The target was ribonuclease VapC from Actinomycetota.

Target sequence: MTVVVDTNVVLAALDPHDEEHARALAWYDLVDEDLVTTPLAVAEMDYLVARRSGRPGTQLLMTDLEAGALQVRWWATAMIETLAIARRWPELGLTDASLLALAPVVRTDRIATFDRRHFDAPRTADGDHFTLLP

Starting minibinder sequence: MSEEIEKYFERGRVHKLLARLFRRYYKKVKEKGLSDEERDKLFEIVANVYTEIVERYKSGELDEEILEELIGRV

Structure prediction before any mutation:
Amino acid sequence: MTVVVDTNVVLAALDPHDEEHARALAWYDLVDEDLVTTPLAVAEMDYLVARRSGRPGTQLLMTDLEAGALQVRWWATAMIETLAIARRWPELGLTDASLLALAPVVRTDRIATFDRRHFDAPRTADGDHFTLLP
Amino acid sequence: MSEEIEKYFERGRVHKLLARLFRRYYKKVKEKGLSDEERDKLFEIVANVYTEIVERYKSGELDEEILEELIGRV
Repeated sequence: MTVVVDTNVVLAALDPHDEEHARALAWYDLVDEDLVTTPLAVAEMDYLVARRSGRPGTQLLMTDLEAGALQVRWWATAMIETLAIARRWPELGLTDASLLALAPVVRTDRIATFDRRHFDAPRTADGDHFTLLP
Repeated sequence: MSEEIEKYFERGRVHKLLARLFRRYYKKVKEKGLSDEERDKLFEIVANVYTEIVERYKSGELDEEILEELIGRV
């Protein structure tokens, strides 16, 4: 099974000062699904990790990506689909919209995020709520 | 290659290895009462250890003895 992973979960896992660090690590310890994300989320992770934790933080992120801990996906129509979602849900940024675009591509309704409000209104193709983790 | 090591690297499950390193970090910070400077140094060690483990796996130079020695540095 597959989980679409938001920036804030990765930030929390990589930063021991993050208020959600312990929750992110506990989830990492339990999760046994493929973790996927988009290049937009990775760019956001990199920017914020560098600001919070400097070079050791970006080293952790790059090592994660090289080892395949997060699979980064960008398909041929990804930008068009992301823009359509961002226009439908104007309160979402392009990063969050890209995660919603990714979910049906990898056939999941599961999103890992600490910002539940952004993902409450959008729906899966079947009309259901996303399953929000942890 | 050991079954333990392959469980971390099969299908990208290295997030479990990172969680193991940060549990050791957190335990040491709490039990030893580390200063901010000592916490920063330990964080650098976590980053370096994690990278070393991944690099050794990719080069075929990682076994359980080396893995546990590297983890023990945190």

Every structure and binding outcome here is a computed prediction, not a measurement.

## Design 1: F22I

The F22I variant gained predicted binding strength over the starting design and became the incumbent. In the binder's second helix, Phe22 had lain against target Leu14, Pro16, His21, Leu25 and Leu60, whereas isoleucine kept only Leu14 and Leu25. Binder Ala19 now met target Tyr28, although binder Phe43 lost target Pro16 and Gly57. The smaller side chain may have let the helix seat more comfortably.

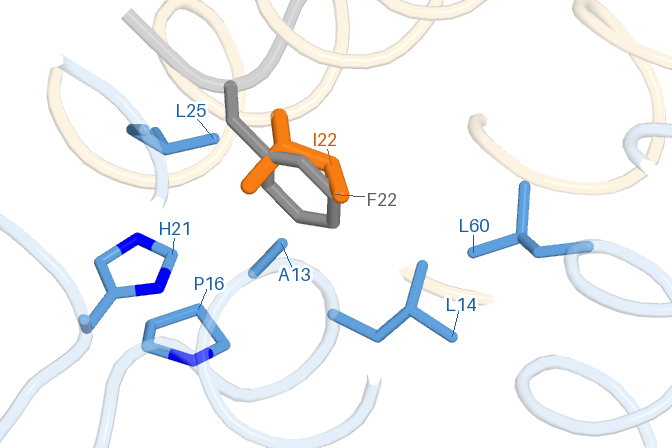
F22I near target Leu14, Pro16 and Leu25, with the old side chain gray, the new one orange and target residues blue. Dashes in these pictures mark polar contacts in a single prediction; some don't hold up in repeat predictions, and the text doesn't count them.

## Design 2: R13E/H15Q

With R13E/H15Q, binding was expected to be poorer than the incumbent's. Binder loop residue Arg13 had formed salt bridges with target Asp32 and Asp34; glutamate instead put a like charge beside Asp32. In helix 2, Gln15 retained packing with target Tyr28 and Leu35 but lost the histidine's hydrogen bond to the Val31 backbone. Either substitution could have been responsible.

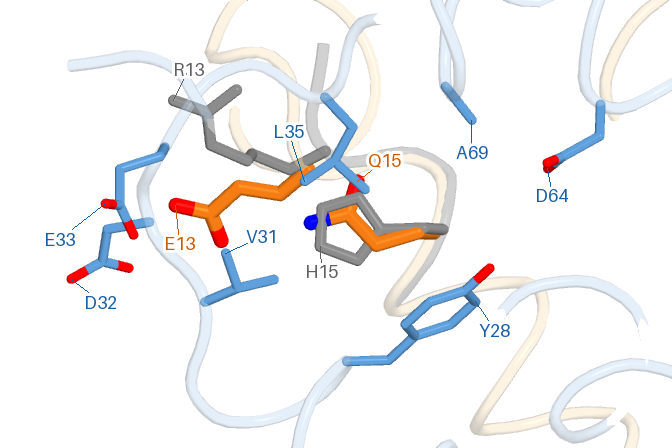
R13E and H15Q beside target Tyr28, Val31, Asp32 and Leu35.

## Design 3: R13M/V46I

Once R13M/V46I was made, the modelled interaction weakened. Methionine still rested against target Asp32, but could supply neither the arginine's salt bridges nor its hydrogen bond to that residue's backbone. Binder position 46, in helix 3, only grazed target Leu60 with either side chain, so the loop substitution seemed the likelier cause.

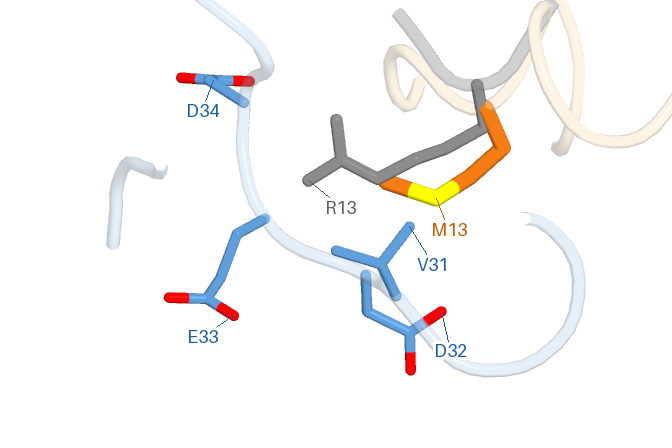
R13M beside target Asp32, Glu33 and Asp34.

## Design 4: R13K/T51Y

The computed interface for R13K/T51Y was about as good as the incumbent's, and the pair was not kept. Lys13 merely leaned on target Asp32, which gained a salt bridge from binder Lys16. In helix 3, Tyr51 gave up the threonine's hydrogen bonds to target Gln59 and Thr63. The contacts did not fully explain why these losses cost so little.

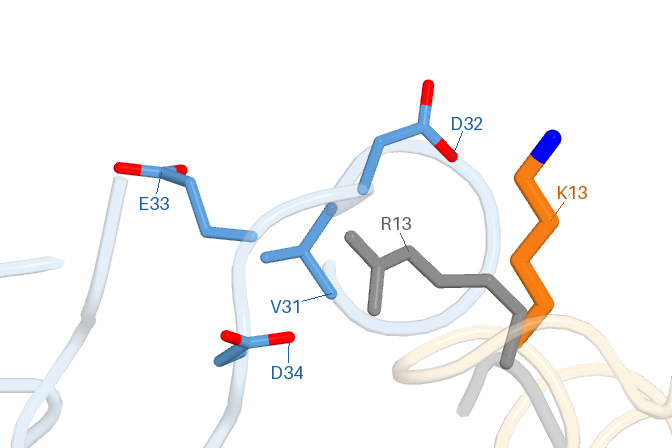
R13K alongside target residues Val31 to Asp34.

## Design 5: K16E/A19V

The K16E/A19V variant was predicted to be a far worse binder than the incumbent. From helix 2, Lys16 had hydrogen-bonded to the backbone of target Tyr28, Asp29 and Val31. Glutamate, which cannot donate to carbonyl oxygens, made no lasting contact, and binder Arg13 also lost its bridge to target Asp34. Val19 added packing with target Leu25, evidently too little to rescue the pair.

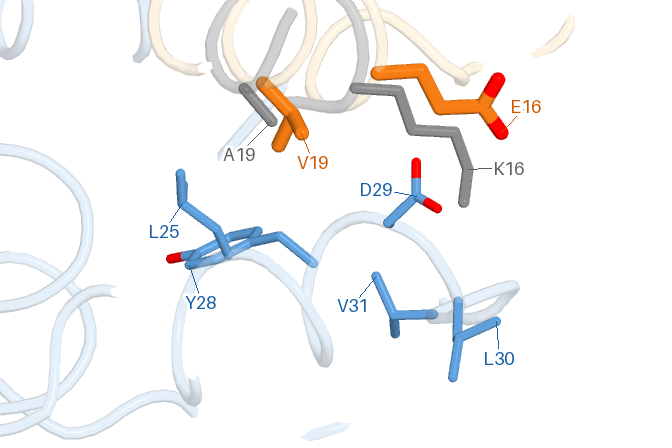
K16E and A19V near target Leu25, Tyr28, Asp29 and Val31.

## Design 6: R13K

Alone, R13K roughly kept the incumbent's predicted strength and was not adopted. Lysine only brushed target Asp32, but binder Lys16 again formed a salt bridge there. In this background, a positive charge near the acidic stretch perhaps mattered more than the arginine's exact contacts.

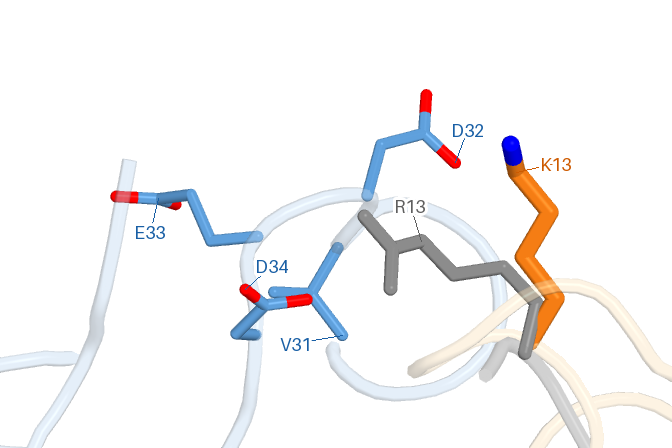
R13K near target Asp32, Glu33 and Asp34.

## Design 7: R23Q

With R23Q, binding was expected to be comparable, and the incumbent stayed. This helix 2 position exchanged a salt bridge with target Asp29 for packing against target Leu25, while binder Ala19 reached Asp29. The bridge therefore appeared replaceable, at least by a polar side chain.

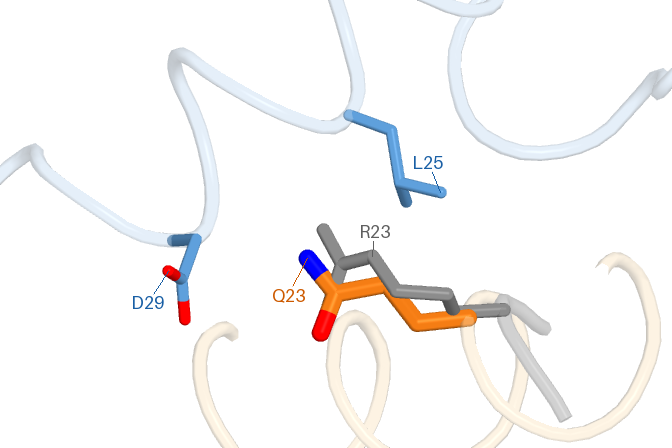
R23Q with target Leu25 and Asp29.

## Design 8: R13Y/K16D

Making R13Y/K16D severely undermined the modelled interaction. Tyr13 lay against target Asp32 without the arginine's salt bridges, and Asp16 replaced the lysine's backbone hydrogen bonds with a negative charge near target Asp29. Both substitutions removed positive charge opposite an acidic surface, and their effects could not be separated.

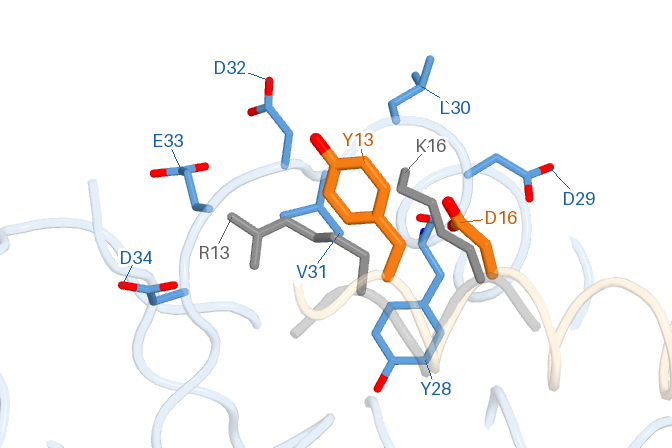
R13Y and K16D along target residues Tyr28 to Asp34.

## Design 9: S35G

The predicted interface for S35G was about equal to the incumbent's, so serine stayed. Neither residue at this binder loop position made a persistent target contact. Elsewhere, a salt bridge between binder Lys58 and target Glu66 disappeared without evident cost.

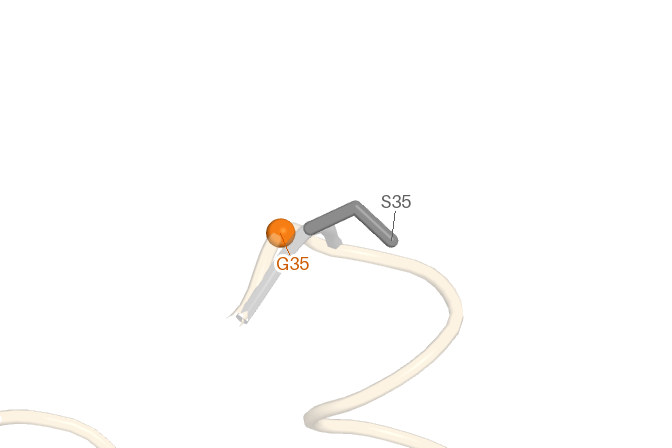
S35G, with no target residue close enough to be drawn.

## Design 10: G12R/Y50H

The G12R/Y50H variant looked like a better binder in the predictions and became the incumbent, retaining F22I. In the loop, Gly12 had only skimmed target Gly68 and Ala69, whereas the long arginine reached Gln71. In helix 3, His50 preserved the tyrosine's packing with target Leu60, Thr63 and Asp64 and its hydrogen bond to Asp64. Binder Leu18 also settled against Leu60 and Asp64, possibly given room by the smaller ring, but neither substitution could be credited alone.

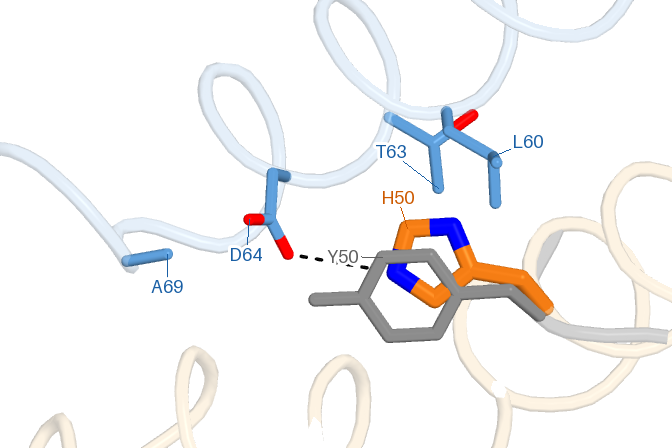
Y50H among target Leu60, Thr63 and Asp64.

## Design 11: R23I

The R23I variant lost much predicted strength against the new incumbent. Isoleucine kept the contact that Arg23 now made with target Leu25, but dropped the salt bridge to Asp29. Glutamine had shed that bridge harmlessly, so its loss was an incomplete explanation. A branched, nonpolar side chain may have suited the site poorly, or the changed background may have mattered.

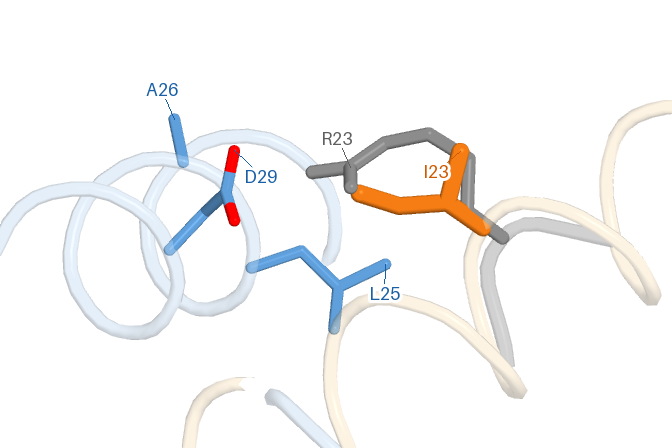
R23I near target Leu25, Ala26 and Asp29.

## Design 12: R12K/R39L

With R12K/R39L, binding was expected to be far poorer. Lys12 lost the arginine's hold on target Gln71 and found no other steady partner, while position 39 in helix 3 had none before or after. Binder Leu18 also slipped off target Leu60. Charge alone may not have sufficed at position 12, though an indirect effect of Leu39 remained possible.

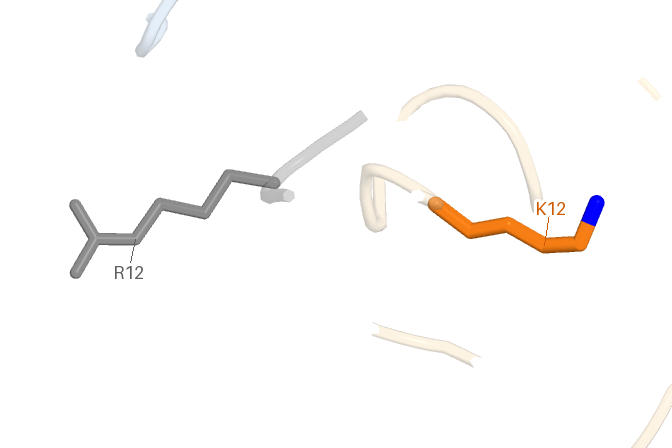
R12K, with the old binder laid onto the new pose and no target residue near enough to draw.

## Design 13: R13H/V54S

Once R13H/V54S was made, the computed interaction weakened greatly. His13 hydrogen-bonded to target Asp32 but, being shorter and mostly neutral, replaced neither salt bridge. In helix 3, Val54 had packed against target Thr63 and Ala67, whereas the small, polar serine scarcely reached Thr63. Electrostatic and hydrophobic losses may both have contributed.

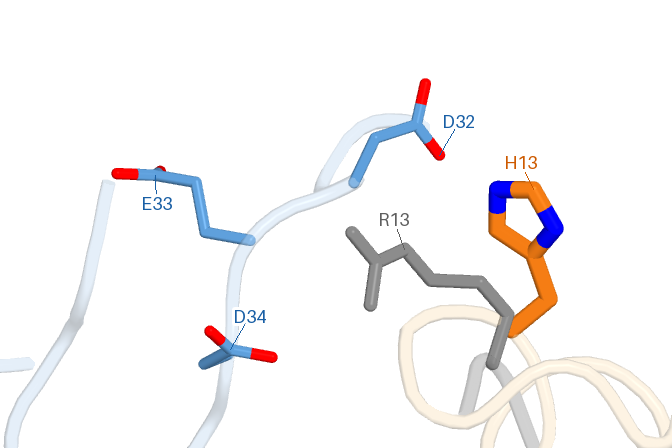
R13H beside target Asp32, Glu33 and Asp34.

## Design 14: K16M/E44K

The modelled interface for K16M/E44K was far worse than the incumbent's. Methionine has nearly lysine's length but no ammonium group, and the hydrogen bonds to the target backbone at Tyr28, Asp29 and Val31 vanished. In helix 3, Lys44 rested on target Pro56 as glutamate had. This again pointed to Lys16, although it was never substituted alone.

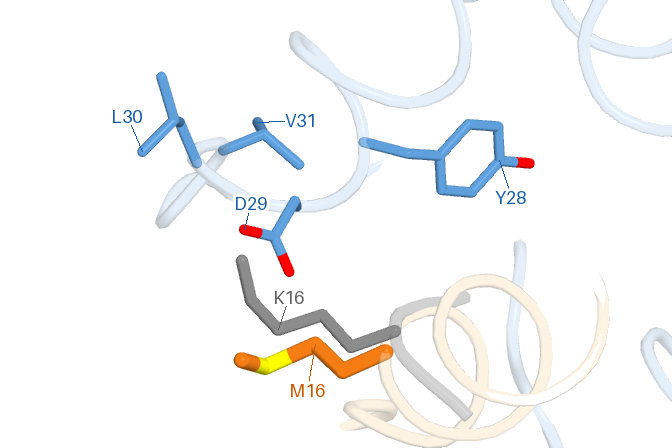
K16M near target Tyr28, Asp29 and Val31.

## Design 15: Y8R/E44S

The Y8R/E44S variant was predicted to be a better binder and became the incumbent. Position 8, in helix 1, made no steady target contact either way, and Ser44 touched target Pro56 less than glutamate had. The binder loop changed partners: Arg11 took over target Gln71, Arg12 moved onto target Asp32 and Glu33, and Arg13 kept only a salt bridge to Asp32. These contacts did not clearly explain the gain; a more positive binder may simply have suited the acidic target.

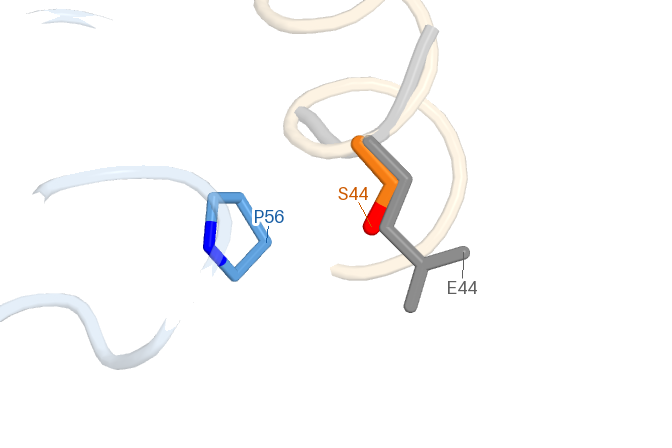
E44S beside target Pro56.

## Design 16: R13K

On this incumbent, R13K lost a great deal of predicted strength. Lysine gave up the salt bridge to target Asp32, while binder Arg11 lost target Gln71 and binder Arg12 stopped packing against Asp32 and Glu33. The same substitution had earlier been neutral, suggesting that the loop's new arrangement depended more specifically on arginine.

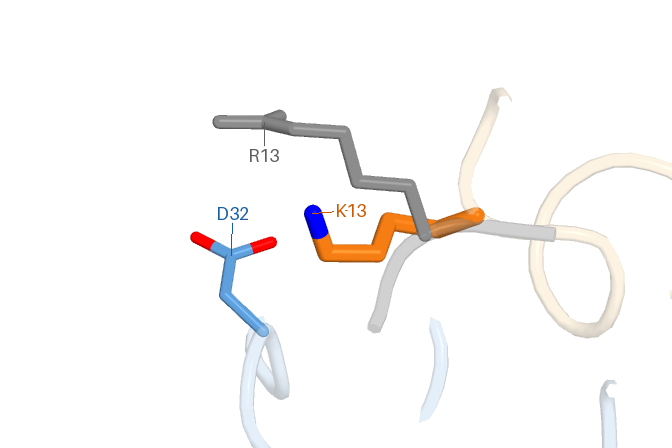
R13K beside target Asp32.

## Design 17: H50F/K58R

With H50F/K58R, binding was expected to be much poorer. Phe50 kept target Leu60 and Thr63 but lost Asp64, which the polar rings of tyrosine and histidine had both contacted. Further along helix 3, Arg58 gained a salt bridge with target Glu66, while binder Arg12 switched its bridge from target Asp34 to Asp32. A nonpolar ring beside Asp64 was a plausible but unisolated cause.

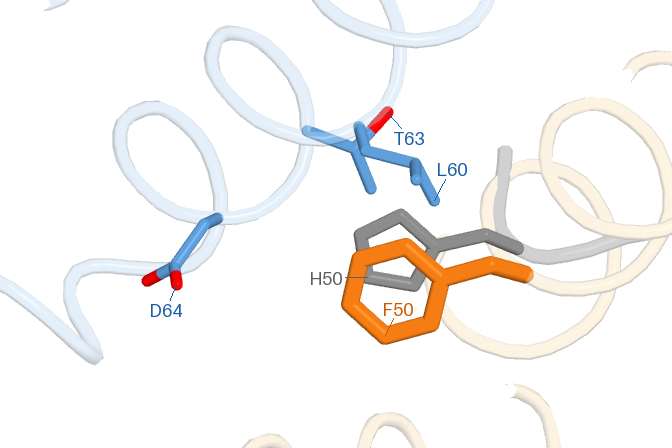
H50F among target Leu60, Thr63 and Asp64.

## Design 18: R11Y/T51V

Making R11Y/T51V sharply weakened the predicted interaction. Tyr11 lay against target Ala67 and Gly68 instead of Gln71, and binder Arg12 lost its packing with target Asp32 and Glu33. Valine, lacking threonine's hydroxyl, touched target Gln59 but forfeited the hydrogen bonds to Gln59 and Thr63. Design 4 had tolerated losing those bonds, so the loop change may have mattered more.

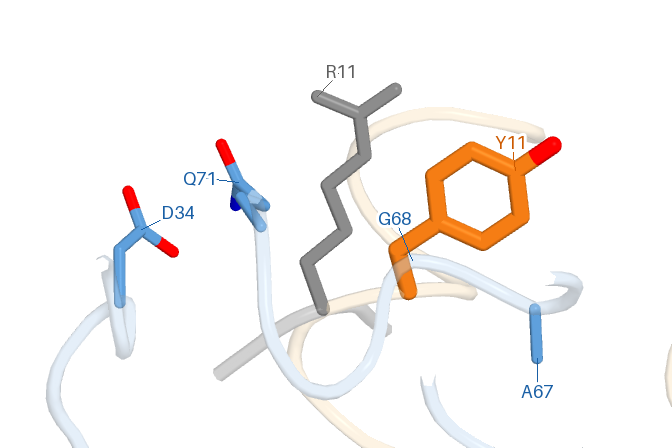
R11Y near target Asp34, Ala67, Gly68 and Gln71.

## What the predictions favored

The best design was design 15, carrying Y8R/G12R/F22I/E44S/Y50H. It was predicted to bind far better than the start, with a confidently modelled interface.

Final sequence: MSEEIEKRFERRRVHKLLARLIRRYYKKVKEKGLSDEERDKLFSIVANVHTEIVERYKSGELDEEILEELIGRV

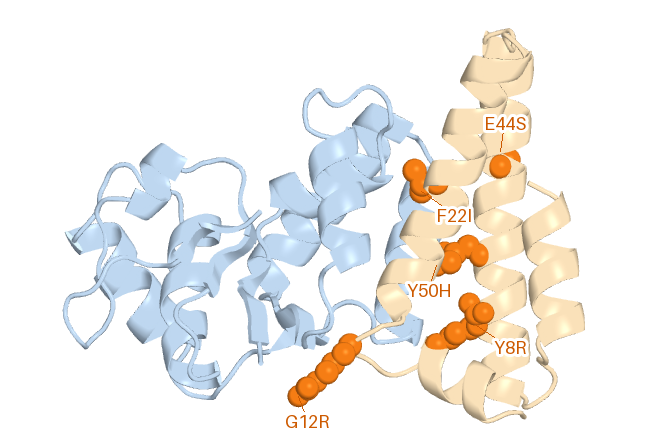
The final complex, with the target pale blue, the binder pale orange and side chains that differ from the start as orange spheres.

The predictions favored positive, hydrogen-bond-donating side chains opposite the target's acidic stretch from Tyr28 to Asp34. Binder His15 and Lys16 engaged its backbone, Arg12 and Arg13 paired with its aspartates, and Arg11 reached nearby target Gln71.

Across the rest of the site, they favored nonpolar packing with suitably placed polar groups. Binder Val14, Leu18, Phe43, Ala47 and Val54 covered the target surface around Pro56, Leu60 and Ala67, while binder Tyr25 and Tyr26 met target Pro16, and binder Asn48 and Thr51 hydrogen-bonded to target Gln59. Isoleucine was preferred to phenylalanine at binder position 22, and a polar ring seemed to suit position 50, beside target Asp64.

They argued against isoleucine at binder position 23 and, in the final loop, even lysine at position 13. On the less direct evidence of paired substitutions, they also disfavored replacing Lys16, exchanging the other loop arginines, setting acidic residues against the acidic stretch, and using phenylalanine at position 50 or serine at position 54.